The target was sarcosine oxidase subunit gamma from Alphaproteobacteria.

Target sequence: MTYDVAIVRQPLNALFDLKGSPAAIQNWAADVLPTLPERPNSRTGQASVELYHVGRNHWIARAPLEQEAELEKHLSPTNCPAEISIVRVSDTLTFFRVVGPQADEVMSIACPLDIHETEFGEETVTYTELFGLKALIMRCEDGFEFAVEQSFGDMAEDYLSRAVA

Starting nanobody, numbered sequentially along the chain: EVQLLESGGGEVQPGGSLRLSCAASGSTFALLGASWYRQAPGKQREWVSTIKLFDETEYAESVKGRFTISRDNAKNTLYLQMSSLRAEDTAVYYCARRRRGLPVDDEGSYYWGQGTLVTVKP

In silico complex, binder last:
């Protein structure tokens, strides 16, 4: 009755919230970020930098925290054109990995969204609920990754620990 | 004023190697968007390679595995190491730096050098 998964809370990430038309953001950030994902609830990546299409004209860029200062310097949020918005939000989310042969089963307990691979593939990223908490969720090769507001991190960890025991 | 000056072109036998350089003034290659383009006789200018933030590189399929883009921030210089050269690589090679905020696919969005000729002789 114990699930065969590992739950690993991730170190803090560099995160940037991007809003604006795809063309305007691409023209500003093409030399800094990967190609913007075109489909809603999809993602792209290059090296260690990933982009998540999380809403209409709305993306999140994620990278290792040690790249934050260089990314912020080159994204130039305070100097960007008025038609786009770039905001550093690195301290607002905490990430967890749920990995192992029973990861799908554990996530099905927590998440009302149909996470079966035919509906929730490797390039899918979306906001949903996890134990009633707003969460960004995505599939990875070894299971799932999800993020909740930083203030709910301990609660999410506790709920998951109970679910897998 | 931004100025880009290419050098290192010349004649080479098939299978040979050349290293092109592009020195910049008035702007820095430490920022990203530095690229090489080439124009063969009678053809449109085509993209060859780009170097991005964190030294991420991209290459046209025709040059993958043979060409390497790099930069030296201390010298403010962009490089293209070309190896296994073929006759179809004969072209004038241009260094280019994108102007931020302008359309990525528009040649008017770039500062251009004057070019350096590479000739691969039979």

Every structure and binding effect described here was computed, not measured.

## Step 1: R98P

Predicted affinity after R98P stood far below that of the running best, the starting design. In the binder's CDR3, R98 had formed a salt bridge with target D31 and a hydrogen bond to the backbone of target N27. Proline can supply neither and constrains the backbone, which may explain why the variant could not be placed reliably on the target.

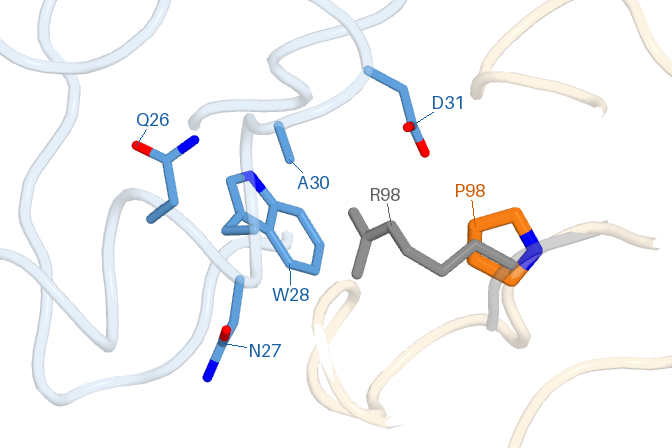
R98P overlaid on the earlier pose, with the old side chain gray, the new one orange, and target residues including N27 and D31 blue. In every panel, a dashed line is a polar contact in that particular model; only those that persist from model to model count as bonds in the text.

## Step 2: F29D

The F29D mutant was expected to bind more avidly than the running best, and took its place. In CDR1, F29 had made no lasting contact, whereas aspartate grazed target K73 and H74. Binder F54 also gained packing against target V49. A negative charge near the lysine plausibly helped, although the direct contact was slight.

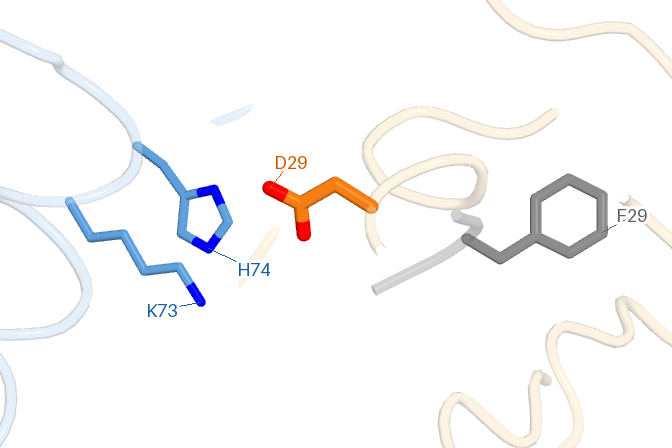
F29D near target K73 and H74, with the old binder overlaid on the new pose.

## Step 3: P103L

Built from the running best, the P103L variant was the weaker binder in the prediction. Leucine in CDR3 packed against target N27, which proline had only brushed, and binder L102 gained a backbone hydrogen bond to it. However, binder G101 and K52 lost their bonds to the backbone of target N27 and L33, respectively. Proline had probably supported a more useful loop shape.

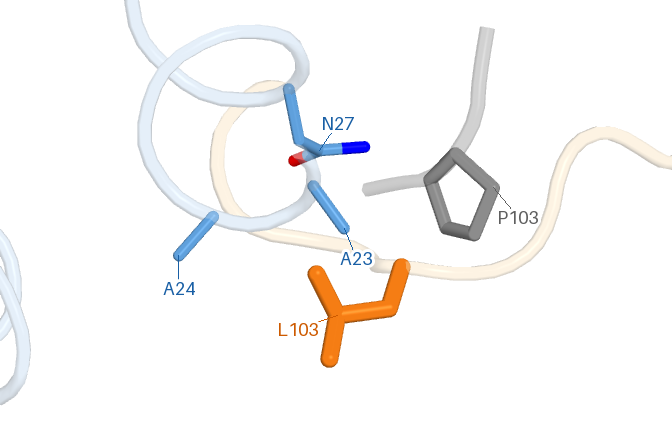
P103L beside target A23, A24 and N27.

## Step 4: F54W/R100H

The computed effect of F54W/R100H was to weaken binding greatly. Tryptophan in CDR2 kept the phenylalanine's contacts with target V49, Q67, E70 and L71. Histidine in CDR3 kept the arginine's interactions with target W28 but lost its hydrogen bond to the backbone of target H74. That loss or the larger ring at position 54 could have been costly, and this step could not separate them.

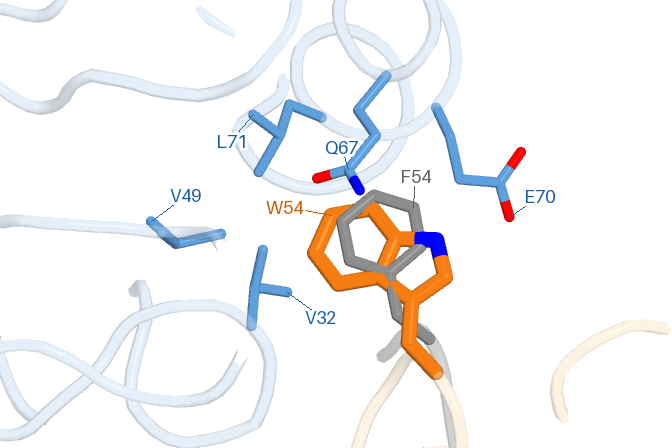
F54W among target V32, V49, Q67, E70 and L71.

## Step 5: F54Q

Modelled affinity after F54Q fell below that of the running best. Phenylalanine had rested against target V49 and the helix bearing Q67, E70 and L71, while glutamine only skimmed Q67 and E70. Binder K52 also lost its bond to the backbone of target L33. A flexible polar side chain appeared to cover this partly hydrophobic patch poorly.

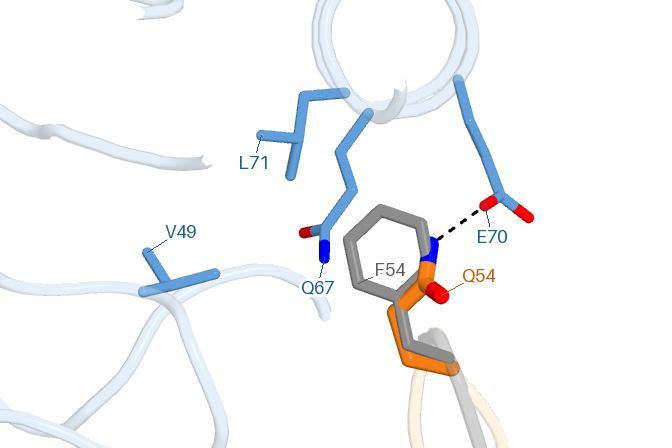
F54Q with target V49, Q67, E70 and L71.

## Step 6: R98H

The R98H mutant was predicted to bind more tightly than the running best and was carried forward. Histidine packed against target N27, giving up the arginine's hydrogen bond and salt bridge, while binder R97 took over the pairing with target D31. Binder F54 gained packing against target S48 and binder E56 bonded to its backbone, though binder K52 lost a bond to target Q46. The benefit seemed to come from this wider rearrangement, which still gave target D31 a positive partner.

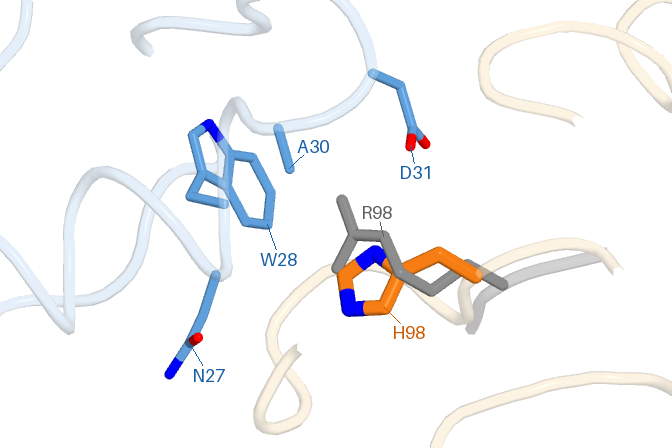
R98H beside target N27, W28, A30 and D31.

## Step 7: R100H

The R100H variant, made from the new running best, was computed to be the weaker binder. Arginine had hydrogen-bonded to the target backbone at W28 and H74. Histidine retained only the packing against W28, and binder F54 lost contact with target S48. The shorter side chain probably could not bridge the two target helices, a limitation that may also have contributed in step 4.

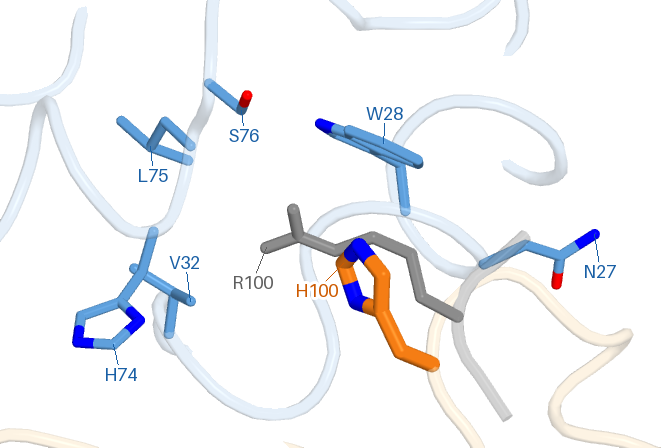
R100H with target W28, H74 and their neighbours.

## Step 8: R100N/G101I

What R100N/G101I did to predicted binding was weaken it sharply. Binder R100 had linked target W28 and H74, while binder G101 had made a backbone-to-backbone hydrogen bond with target N27. No dependable pose emerged for the variant. Both the short reach of asparagine and the branched bulk of isoleucine were plausible causes.

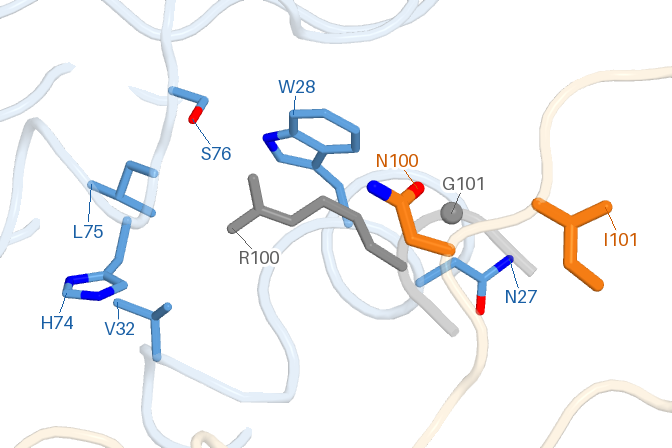
R100N/G101I overlaid on the earlier pose, near target N27, W28 and H74.

## Step 9: H98N

After H98N, computed affinity stood below that of the running best. Asparagine gave up the histidine's packing against target N27 and made only glancing contact with target D31. Binder K52 regained its bond to target Q46, but the binder's R97 salt bridge disappeared, along with F54 packing and the E56 backbone-directed bond at target S48. The histidine ring apparently supported an arrangement that the smaller amide could not.

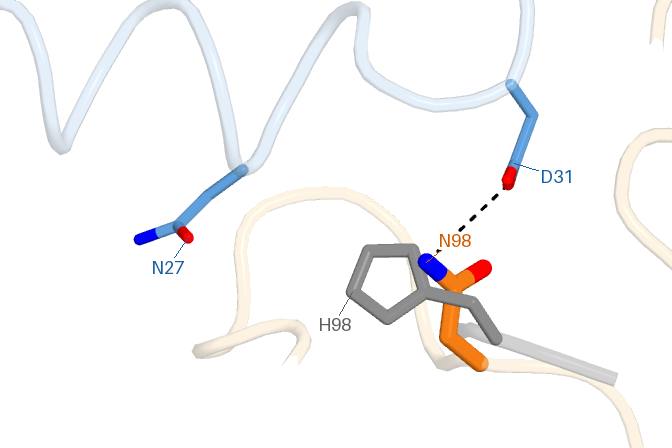
H98N beside target N27 and D31.

## Step 10: L53G

The L53G mutant was expected to bind less avidly than the running best. Glycine preserved the CDR2 backbone hydrogen bond with target D31 but removed the leucine's packing against target V32, E70, L71 and H74. Binder F54 and E56 also lost interactions with target S48. The result suggested that the backbone bond needed the support of a buried hydrophobic side chain.

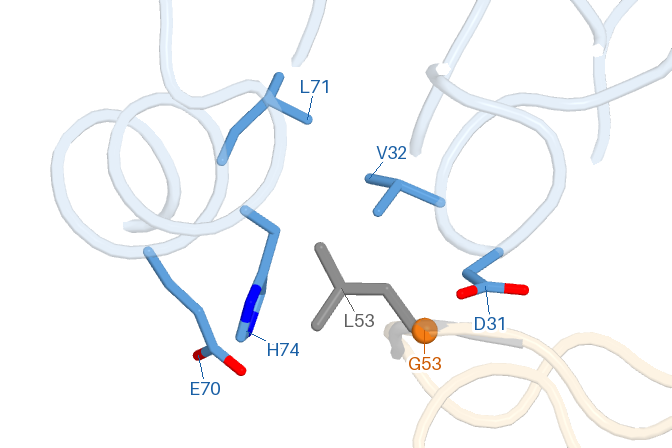
L53G among target D31, V32, E70, L71 and H74.

## Step 11: G101M

Derived from the running best, the G101M variant was predicted to be much the weaker binder. Methionine kept the backbone bond with target N27 and added packing against target W28 and P81. Elsewhere, binder R97 lost its salt bridge to target D31, and binder F54 and E56 lost interactions with target S48. Making room for a side chain may have shifted the binder at a cost that the added packing could not repay.

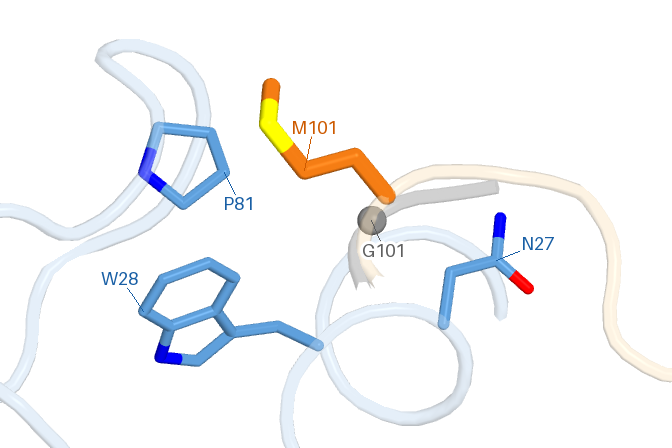
G101M with target N27, W28 and P81.

## Step 12: G33R/F54L

The modelled effect of G33R/F54L was a large loss of binding strength. In CDR1, arginine packed against target D31, which glycine had scarcely reached, and bonded to the backbone of target A30. Binder H98 also gained contacts with D31. Leucine at position 54 stayed against target Q67, E70 and L71 but left S48 and V49. Binder K52, L53 and E56 lost interactions with target D31, L71 and S48, respectively. Crowding by arginine, poorer coverage by leucine, or both could have been responsible.

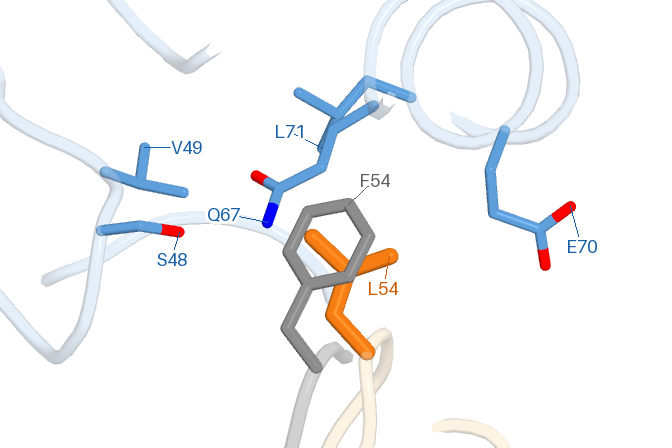
F54L among target S48, V49, Q67, E70 and L71.

## Step 13: G33D

Predicted affinity after G33D lay far below that of the running best. Where glycine had left space, aspartate pressed a negative charge against target D31. Binder L32 and K52 stopped packing against that residue, and binder L53 lost its backbone bond to it. Repulsion and crowding probably outweighed the new packing of binder D29 against target H74.

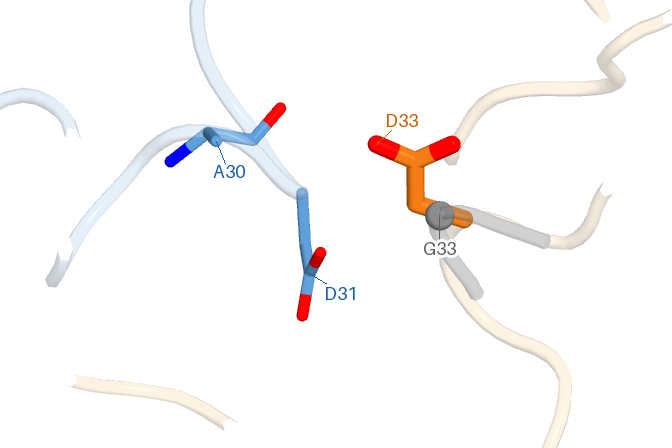
G33D beside target A30 and D31.

## Step 14: L53F/F54Y

The L53F/F54Y mutant was computed to bind less tightly than the running best. Phenylalanine at position 53 reproduced the leucine's contacts, whereas tyrosine at position 54 retained target Q67 but lost S48, V49, E70 and L71. The added hydroxyl may have suited the patch poorly, or the larger neighbour may have displaced the ring. Neither replacement was tested alone.

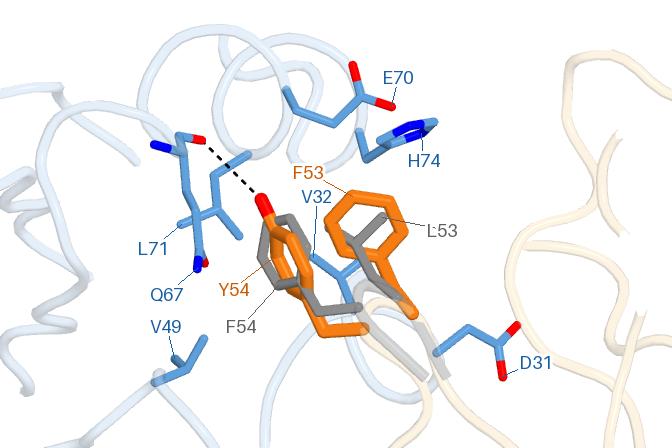
L53F/F54Y with target V32, V49, Q67, E70, L71 and H74.

## Step 15: E56A/E58Y

Built from the running best, the E56A/E58Y variant was the stronger binder in the prediction, and both CDR2 replacements were kept. Alanine still packed against target Q46 but gave up the glutamate's hydrogen bonds to target A47 and S48, and binder F54 also left S48. Tyrosine packed against Q46, which binder E58 had only brushed, and the backbone of binder T57 gained a hydrogen bond to it. A closer fit around target Q46, perhaps with a lower cost of stripping water from charged groups, could explain the pair's advantage.

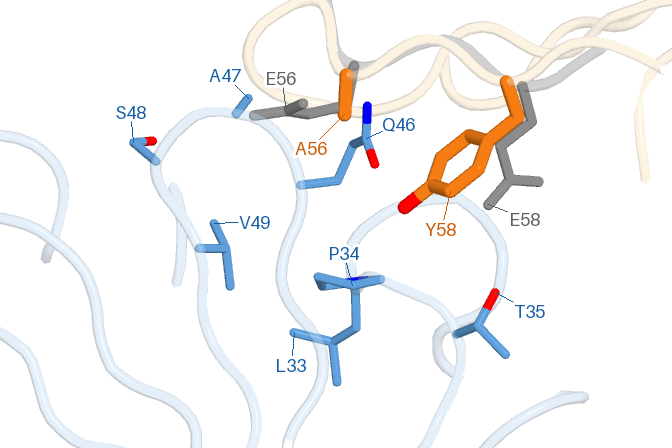
E56A/E58Y near target T35, Q46, A47 and S48.

## Step 16: Y58E/V104P

What Y58E/V104P did to expected binding was weaken it. The restored glutamate both packed against and hydrogen-bonded to target Q46. In CDR3, valine had packed against target Q26 and made a backbone hydrogen bond to target N27, whereas proline, which lacks an amide hydrogen, simply rested against target N27 and A30. Binder H98 moved from target N27 to D31, and binder K52 traded packing against target A30 for a bond to Q46. Loss of the tyrosine ring or of the backbone bond might have accounted for the decline.

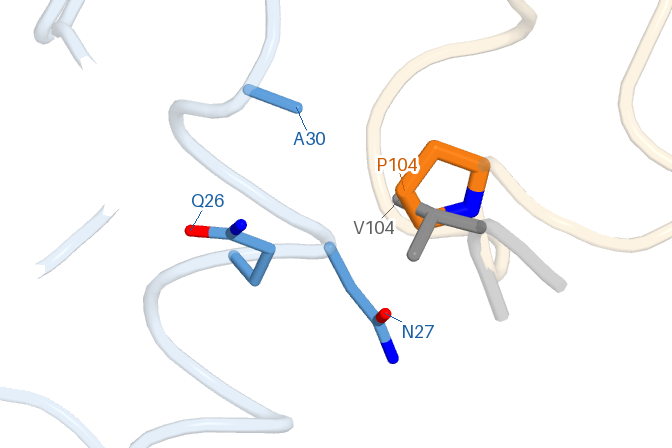
V104P beside target Q26, N27 and A30.

## Step 17: L53H/F54R

Computed affinity after L53H/F54R stood far below that of the running best. Binder L53 and F54 had together covered target V32, V49 and the helical face from Q67 to H74. The variant's placement was too uncertain to assign contacts, but polar and charged side chains were probably ill suited to the hydrophobic centre of that surface.

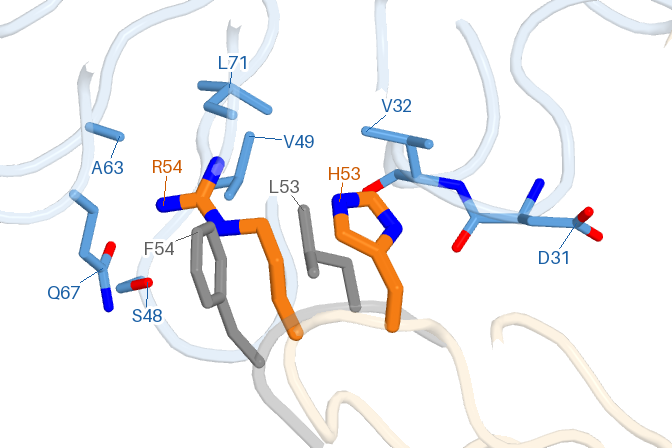
L53H/F54R overlaid on the earlier pose, near target V32, V49, Q67 and L71.

## The best design and the target's preferences

The best design in the series carried F29D/E56A/E58Y/R98H. It had a confidently modelled interface and was predicted to bind far more strongly than the start.

Final sequence: EVQLLESGGGEVQPGGSLRLSCAASGSTDALLGASWYRQAPGKQREWVSTIKLFDATYYAESVKGRFTISRDNAKNTLYLQMSSLRAEDTAVYYCARHRRGLPVDDEGSYYWGQGTLVTVKP

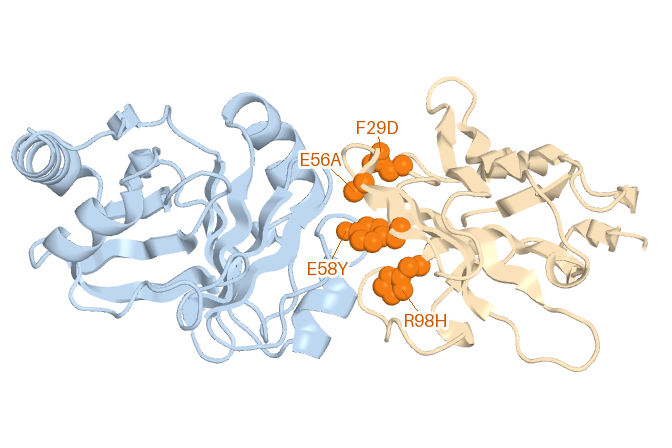
The whole final complex, with the target pale blue, the binder pale orange, and the F29D/E56A/E58Y/R98H side chains as orange spheres.

The predictions favored a hydrophobic pair in CDR2, L53 and F54, against target V32, V49 and L71. Nearby, they favored binder A56 and Y58 together over glutamates around target Q46. In CDR3, they preferred the long reach of R100 to the backbone of target W28 and H74, and histidine at position 98 against target N27, with binder R97 pairing with target D31. Backbone hydrogen bonds from binder G101 and V104 to target N27 completed that side of the interface. At its edge, near target K73, aspartate was preferred to phenylalanine at binder position 29.

The changes to avoid, according to the predictions, were a negative charge at binder position 33, removal of the side chain at 53, a flexible polar residue at 54, proline or asparagine at 98, a shorter side chain at 100, bulk at 101, and leucine in place of P103. Added local packing tended to be a poor trade when it cost the binder its existing bonds to target N27 or D31.